Substitutions in a nanobody designed against an archaeal UPF0235 protein

A tryptophan on a helix marks the binding site on the archaeal UPF0235 protein CMA63_03650. Small aliphatic and polar residues follow it along the helix, and a nearby loop carries a second tryptophan. All structures here are computed, and each change in binding reflects a model's assessment of the interface rather than a measurement.

Target: MTCRIAPICRLINGQVVWLNVALASCIQSTLDGAVLIDVEVLPGSKRQGIIGFNQWRGKLTVAVRAEARNGMANQAVVHVMATSLSLSTSKMHVVSGAKSRIKKVRIEGVHSDHLIEKITTLVEG

Starting nanobody: QVQLQESGGGLVQAGGSLRLSCAASGNPELINVLGWYRQAPGKEREFVAAINRTGYSGYADSVKGRFTISRDNAKNTVYLQMNSLKPEDTAVYYCASGQGSYWGQGTQVTVSS

The two are predicted to dock like this:
Amino acid sequence: MTCRIAPICRLINGQVVWLNVALASCIQSTLDGAVLIDVEVLPGSKRQGIIGFNQWRGKLTVAVRAEARNGMANQAVVHVMATSLSLSTSKMHVVSGAKSRIKKVRIEGVHSDHLIEKITTLVEG
Amino acid sequence: QVQLQESGGGLVQAGGSLRLSCAASGNPELINVLGWYRQAPGKEREFVAAINRTGYSGYADSVKGRFTISRDNAKNTVYLQMNSLKPEDTAVYYCASGQGSYWGQGTQVTVSS
């Protein structure tokens, strides 16, 4: 029988715990109370979303429909991440890698442990 | 390629403690997260604990509060401090990387009643 509180049930097995530990490597708390996330952007994708975690590169994989030109990917990344995490775009900014598919995204108003848990649920699916 | 070498297993009485070590080397991407699995005779391998380079760790429910995983990044060595050991903890303990895709040779832990 499938558990009615699916995210909690999925967090019980060892693969989920390992994924949490791995995802924590791309998420850093700042001294002023924000969180930084290391992401790799896949531009020109048919799907948008937080679609995976590359444990070899230590990057969260974010797919966007926007093409990787003229900086359009930055706005798309923020929109996709904010939508996926149910957070306001006003609290989320690309702070490194503006012209690169490897970016750091700063998020205000969220604790790193909460964010790790949410992203783990999205990546596990 | 990764190489994982466990040590520190042995025989211990219930309620006792042991400390396992795992020396890791190889592709830096494969040793970002290191951890421990264990396998008792006739049972499936099960997750025990994992830790990343920043020190963030996670545990199986069955060992929370009794086991502590730690890491020395300069030596690429991971430790598992096992306290309040129970006969149910008897198993071969494997150091692991790649979400359990790569293991060492294992070290036997036997907890007598």

Numbering is sequential along each chain. Initially, binder V33, Y37, F47, A50 and Q99 surround the target's helical W18. Binder N32, N52 and Y56 lie farther along the helix, while E29 and L30 meet the target's loop at W56. Each trial modifies the best design so far, called the baseline.

Trial 1 changes E to Y at position 29, T to N at 54 and S to T at 101. The variant is predicted to gain affinity and becomes the baseline. In CDR1, E29 contacts only target W56, whereas Y29 also reaches R57, plausibly because its ring offers a broader surface. N54 grazes the target, T101 makes no lasting contact, and binder Y56 gains a hydrogen bond to target N20. No single substitution can be credited.

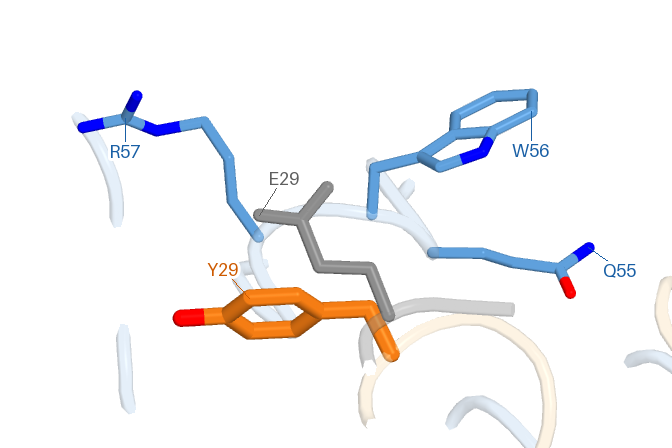
E to Y at position 29 beside target Q55, W56 and R57, with the old side chain gray, the new one orange and the target blue. Here and below, any dashes link polar atoms that lie close in one sampled model; only those that persist from model to model count as bonds in the text.

Trial 2 changes N to Q at position 52, Y to F at 56 and A to I at 96. The predicted outcome is a large loss of affinity, with no reliable binding geometry. In the baseline's CDR2, N52 hydrogen-bonds to the target V21 backbone and Y56 to N20. Lengthening the amide, removing the hydroxyl or crowding target W18 at position 96 could each be responsible.

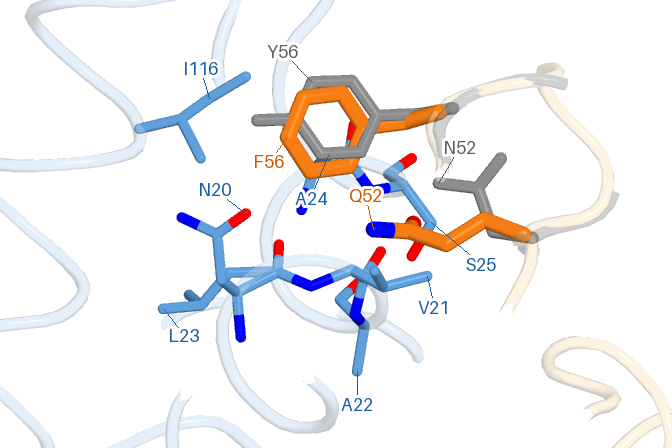
Y to F at 56 and N to Q at 52, overlaid on the baseline pose near target N20, V21 and S25.

Trial 3 changes V to Y at position 33 and A to V at 50. This variant is probably a much weaker binder and cannot be placed with confidence. Both original side chains fit against target W18 and V21, where larger ones may lack room.

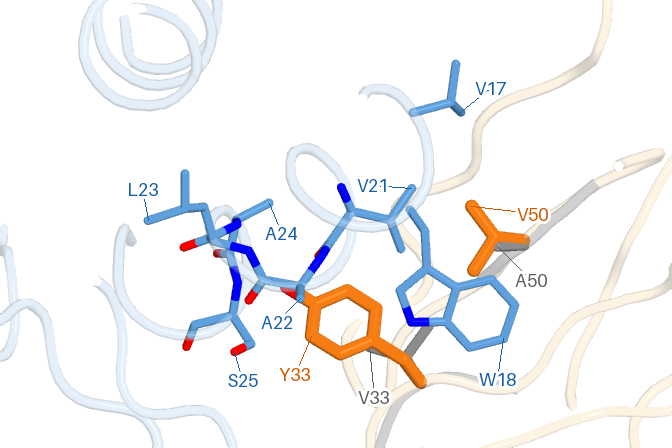
V to Y at 33 and A to V at 50, overlaid on the baseline pose near target W18, V21 and A22.

Trial 4 changes Y to T at position 56, Y to I at 59 and A to M at 96. Modelled engagement is sharply reduced, and the orientation is uncertain. Threonine probably cannot span target N20, V21, A24 and I116 as Y56 does. Position 96 again grows beside W18, while Y59 has little contact to lose.

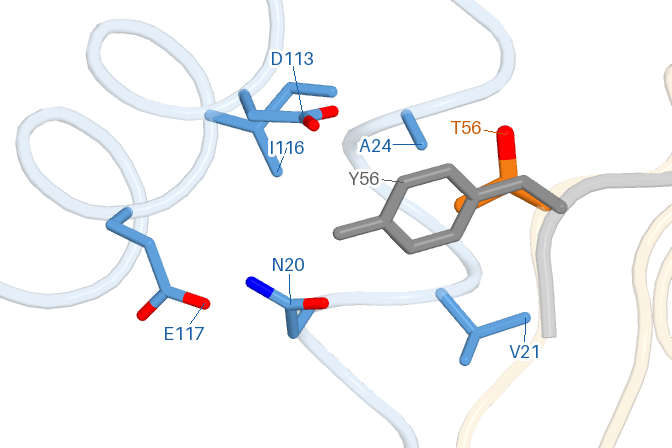
Y to T at 56, overlaid on the baseline pose near target N20, V21, A24 and I116.

Trial 5 changes L to F at position 34, G to R at 35 and Y to I at 59. Together they greatly lower predicted affinity, leaving no dependable complex. L34 and G35 only brush target W18, but added bulk could crowd that ring or disturb the nanobody's core.

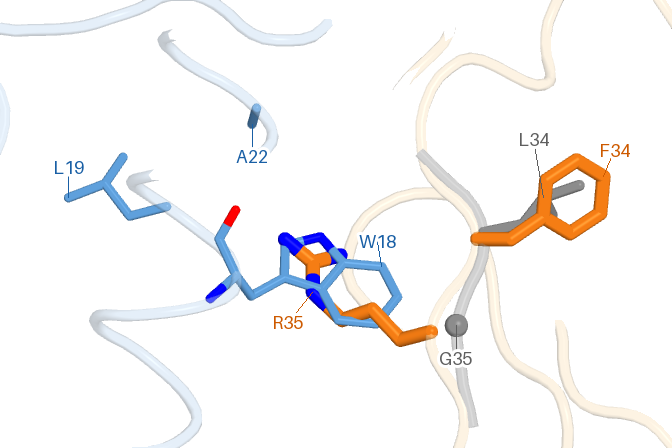
G to R at 35 and L to F at 34, overlaid on the baseline pose near target W18, L19 and A22.

Trial 6 changes V to F at position 33, I to M at 51 and G to I at 100. Computed association is strongly disfavored, and placement is unreliable. I51 and G100 make marginal contacts, whereas V33 nestles among target W18, V21 and A22. This second aromatic substitution at 33 again suggests limited space.

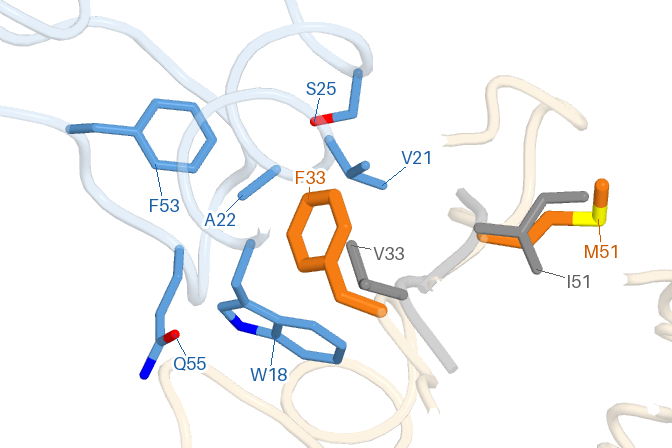
V to F at 33 and I to M at 51 near target W18, V21 and A22.

Trial 7 changes S to T at position 97 and G to N at 100, both in CDR3. The variant is expected to lose affinity. Position 97 still skims target W18, but N100 loses glycine's faint contact. Binder E46 loses a salt bridge to target R10, and Y56 releases N20, suggesting a wider shift in the interface.

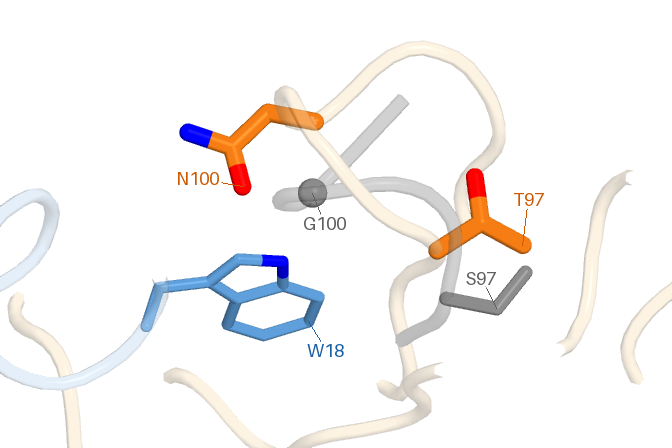
S to T at 97 and G to N at 100 beside target W18.

Trial 8 changes N to S at position 32, G to D at 58 and Y to M at 59. The prediction is a steep fall in affinity without a well-defined complex. Baseline N32 hydrogen-bonds to target S25. Binder G58 lies near target V17 and V21, an unpromising setting for a charged aspartate.

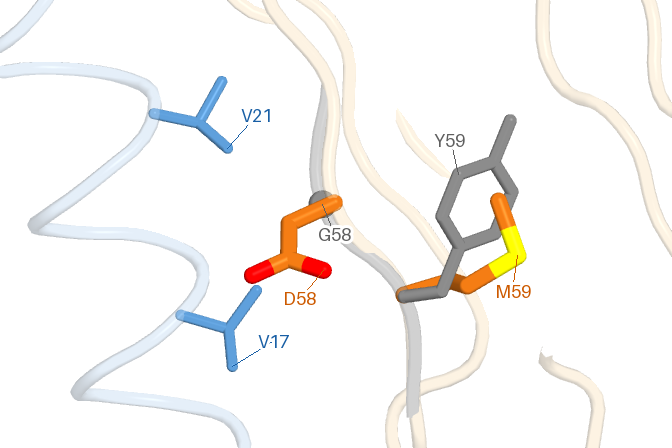
G to D at 58 and Y to M at 59, overlaid on the baseline pose near target V17 and V21.

Trial 9 changes N to I at position 32 and Y to F at 102. This variant is predicted to be the stronger binder and is carried forward. I32 gives up the S25 hydrogen bond, only lightly touching target S25 and G58. F102 now brushes target W56, and binder L30 adds contact with Q55. Closer packing along the loop may outweigh the lost bond.

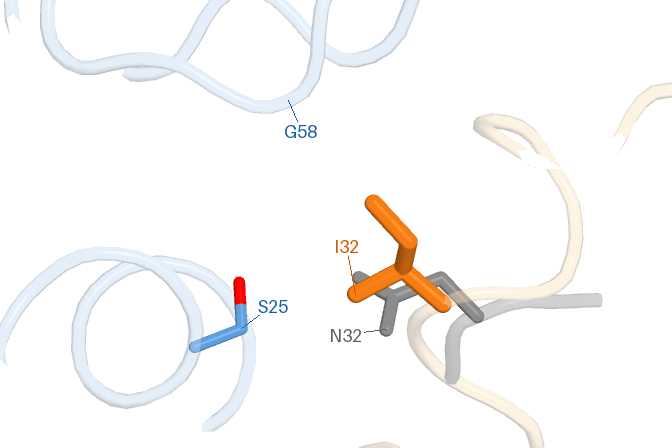
N to I at 32 beside target S25 and G58.

Trial 10 changes Y to E at position 29 and I to N at 32, restoring both starting residues. Modelled engagement drops sharply. N32 recovers its bond to target S25 and N54 gains one, but position 29 loses R57. Binder L30, Y56 and A96 also lose packing, which the extra hydrogen bonds apparently cannot offset.

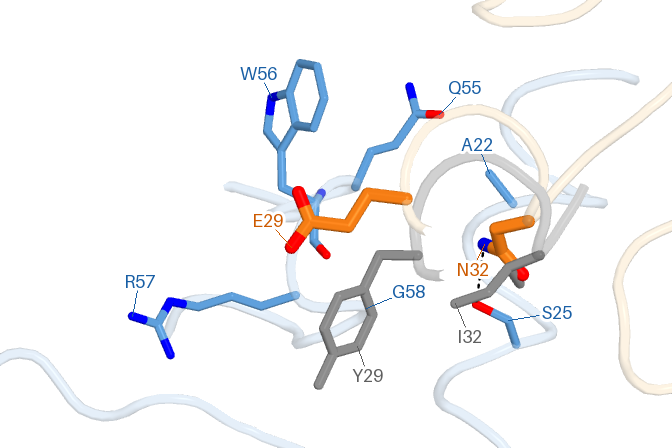
Y to E at 29 and I to N at 32 near target S25, W56 and R57.

Trial 11 changes R to N at position 53 and Q to L at 99. The pair raises predicted affinity and forms the new baseline. Position 53 just touches target S25 either way. Q99 contacts only W18, whereas L99 also reaches target F53 and Q55, and its backbone hydrogen-bonds to Q55. The binder's G98 backbone bonds to W18, and T101 to Q55. Leucine plausibly suits the space between the two aromatic rings, although its effect is not isolated.

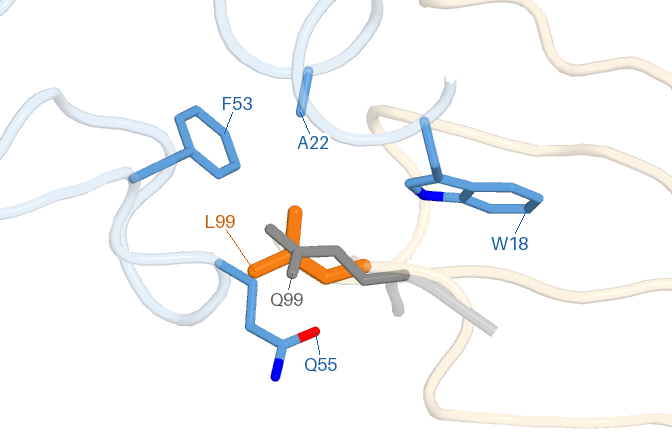
Q to L at 99 among target W18, A22, F53 and Q55.

Trial 12 changes Y to M at position 29, L to I at 30 and N to I at 54. Computed association is much less favorable. M29 loses target R57, and I30 loses Q55 and scarcely meets W56. Binder Y56 and G98 lose their hydrogen bonds. New packing by I54 on target S25 and I32 on target G58 seems insufficient compensation.

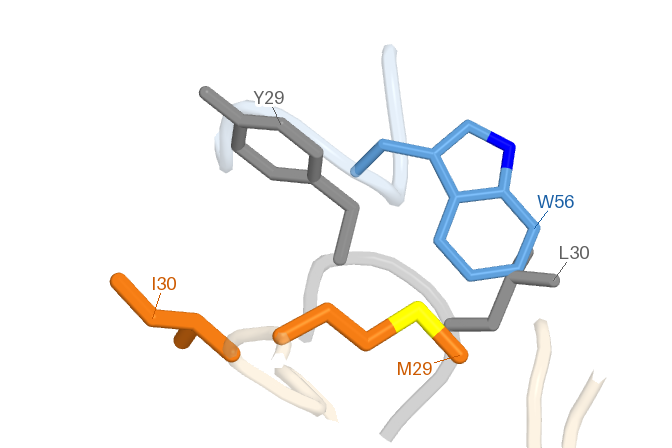
Y to M at 29 and L to I at 30 beside target W56, with the baseline overlaid on the new pose.

Trial 13 changes N to I at position 52 and T to Y at 101. The variant is expected to lose much of its affinity and has no trustworthy placement. Isoleucine cannot reproduce the side-chain hydrogen bond to the target V21 backbone, and tyrosine may be too long to preserve the bond to Q55.

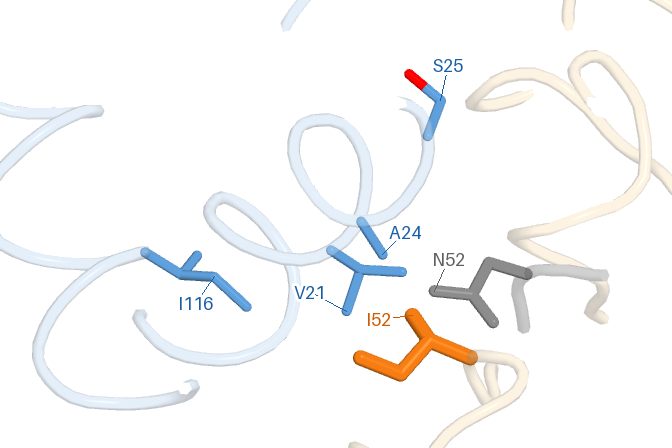
N to I at 52 near target V21, A24 and S25.

Trial 14 changes Y to T at position 29 and T to V at 101. A large loss of affinity is predicted. T29 retains contact with target W56 and R57. V101 resembles threonine in shape but lacks its hydroxyl, and the bond to target Q55 disappears. G98 also loses its bond to W18, and L99 leaves target F53, suggesting that T101 helps position CDR3.

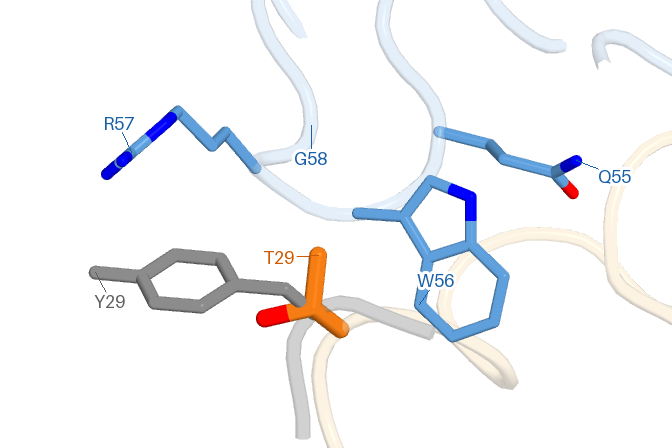
Y to T at 29 beside target Q55, W56 and R57.

Trial 15 changes N to Q at position 52 and G to Q at 100. The variant probably binds far more weakly, and its geometry is unresolved. As in trial 2, the longer amide may misalign the bond to target V21, though replacing glycine beside W18 could also contribute.

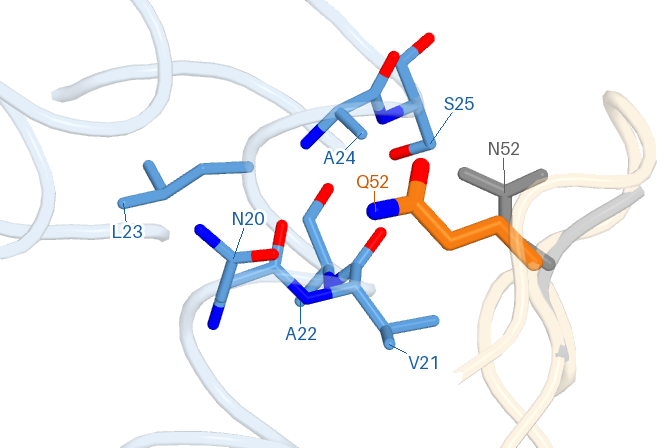
N to Q at 52, overlaid on the baseline pose near target V21, A24 and S25.

Trial 16 changes N to L at position 53, Y to L at 56 and G to E at 100. Modelled engagement is greatly reduced, with no credible arrangement. N53 and G100 make only glancing contacts, but L56 lacks the ring and hydroxyl with which tyrosine meets target N20, V21 and A24.

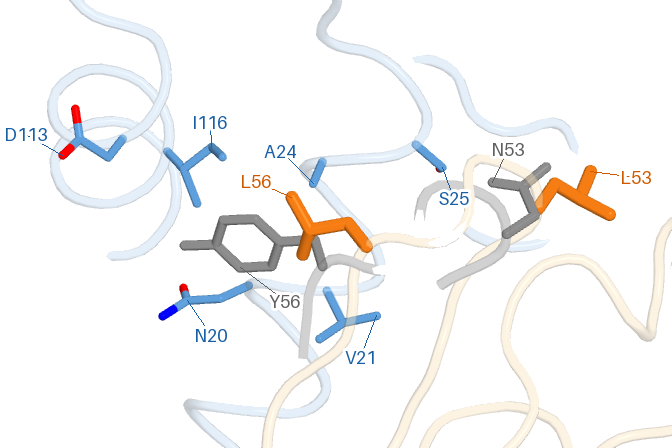
Y to L at 56 and N to L at 53 near target N20, V21, A24 and S25.

Trial 17 changes N to S at position 52 and G to M at 100. The pair lowers predicted affinity. The shorter S52 loses the bond to target V21, and F102 loses packing on target W56. M100 gains contact with target Q15 and W18, and N54 bonds to the A24 backbone, apparently without making up the deficit.

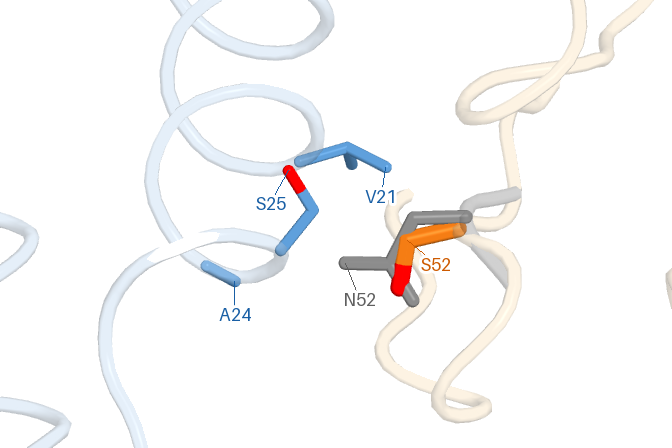
N to S at 52 beside target V21, A24 and S25.

Trial 18 changes Y to S at position 29 and S to R at 57. Computed association is disfavored relative to the baseline. S29 keeps both loop contacts and adds a hydrogen bond to the target W56 backbone, while position 57 still grazes target V21. These contacts do not explain the decline.

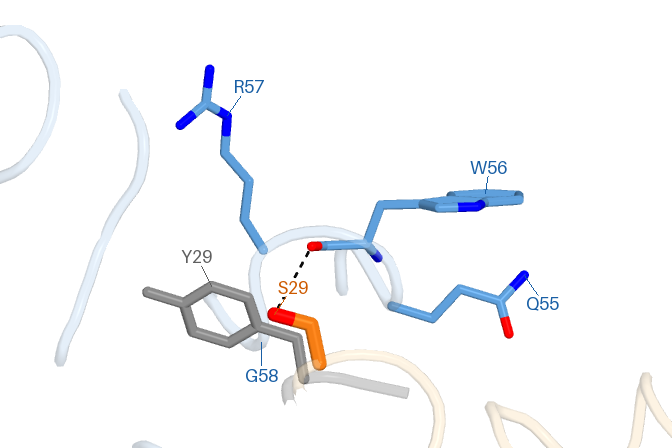
Y to S at 29 beside target Q55, W56 and R57.

The best design is that of trial 11, which also carries the substitutions of trials 1 and 9. It is predicted to bind far better than the start, with a confidently modelled interface.

Final nanobody: QVQLQESGGGLVQAGGSLRLSCAASGNPYLIIVLGWYRQAPGKEREFVAAINNNGYSGYADSVKGRFTISRDNAKNTVYLQMNSLKPEDTAVYYCASGLGTFWGQGTQVTVSS

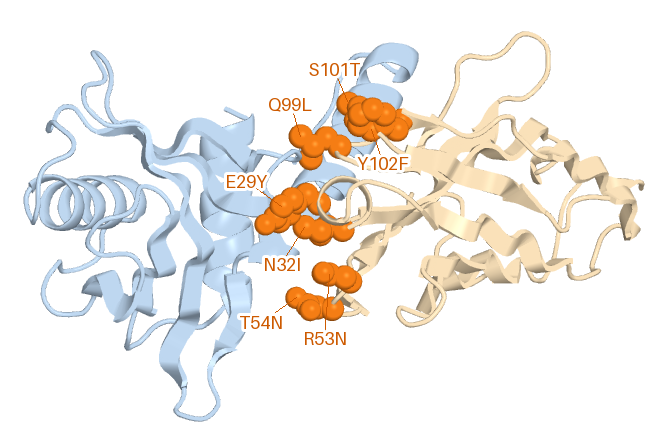
The final complex, with the target pale blue, the binder pale orange and the substituted side chains as orange spheres.

For this target, the predictions favor enclosing W18 and its helix with small binder residues at 33, 50 and 96 and aromatic ones at 37 and 47. Farther along the helix, they favor N52 bonding to the V21 backbone and Y56 bonding to N20. In CDR3, leucine at 99 bridges target W18 and F53, while threonine at 101 supplies a hydroxyl for Q55. Binder Y29, L30 and F102 cover the target's W56 loop, and isoleucine at 32 is compatible with this packing despite forgoing a hydrogen bond.

The predictions argue against added bulk at 33, 35, 50 and 96, and against replacing Y29, N52, Y56 or G100. Because substitutions are always tested in groups, these preferences remain inferences, firmest where several different replacements point the same way.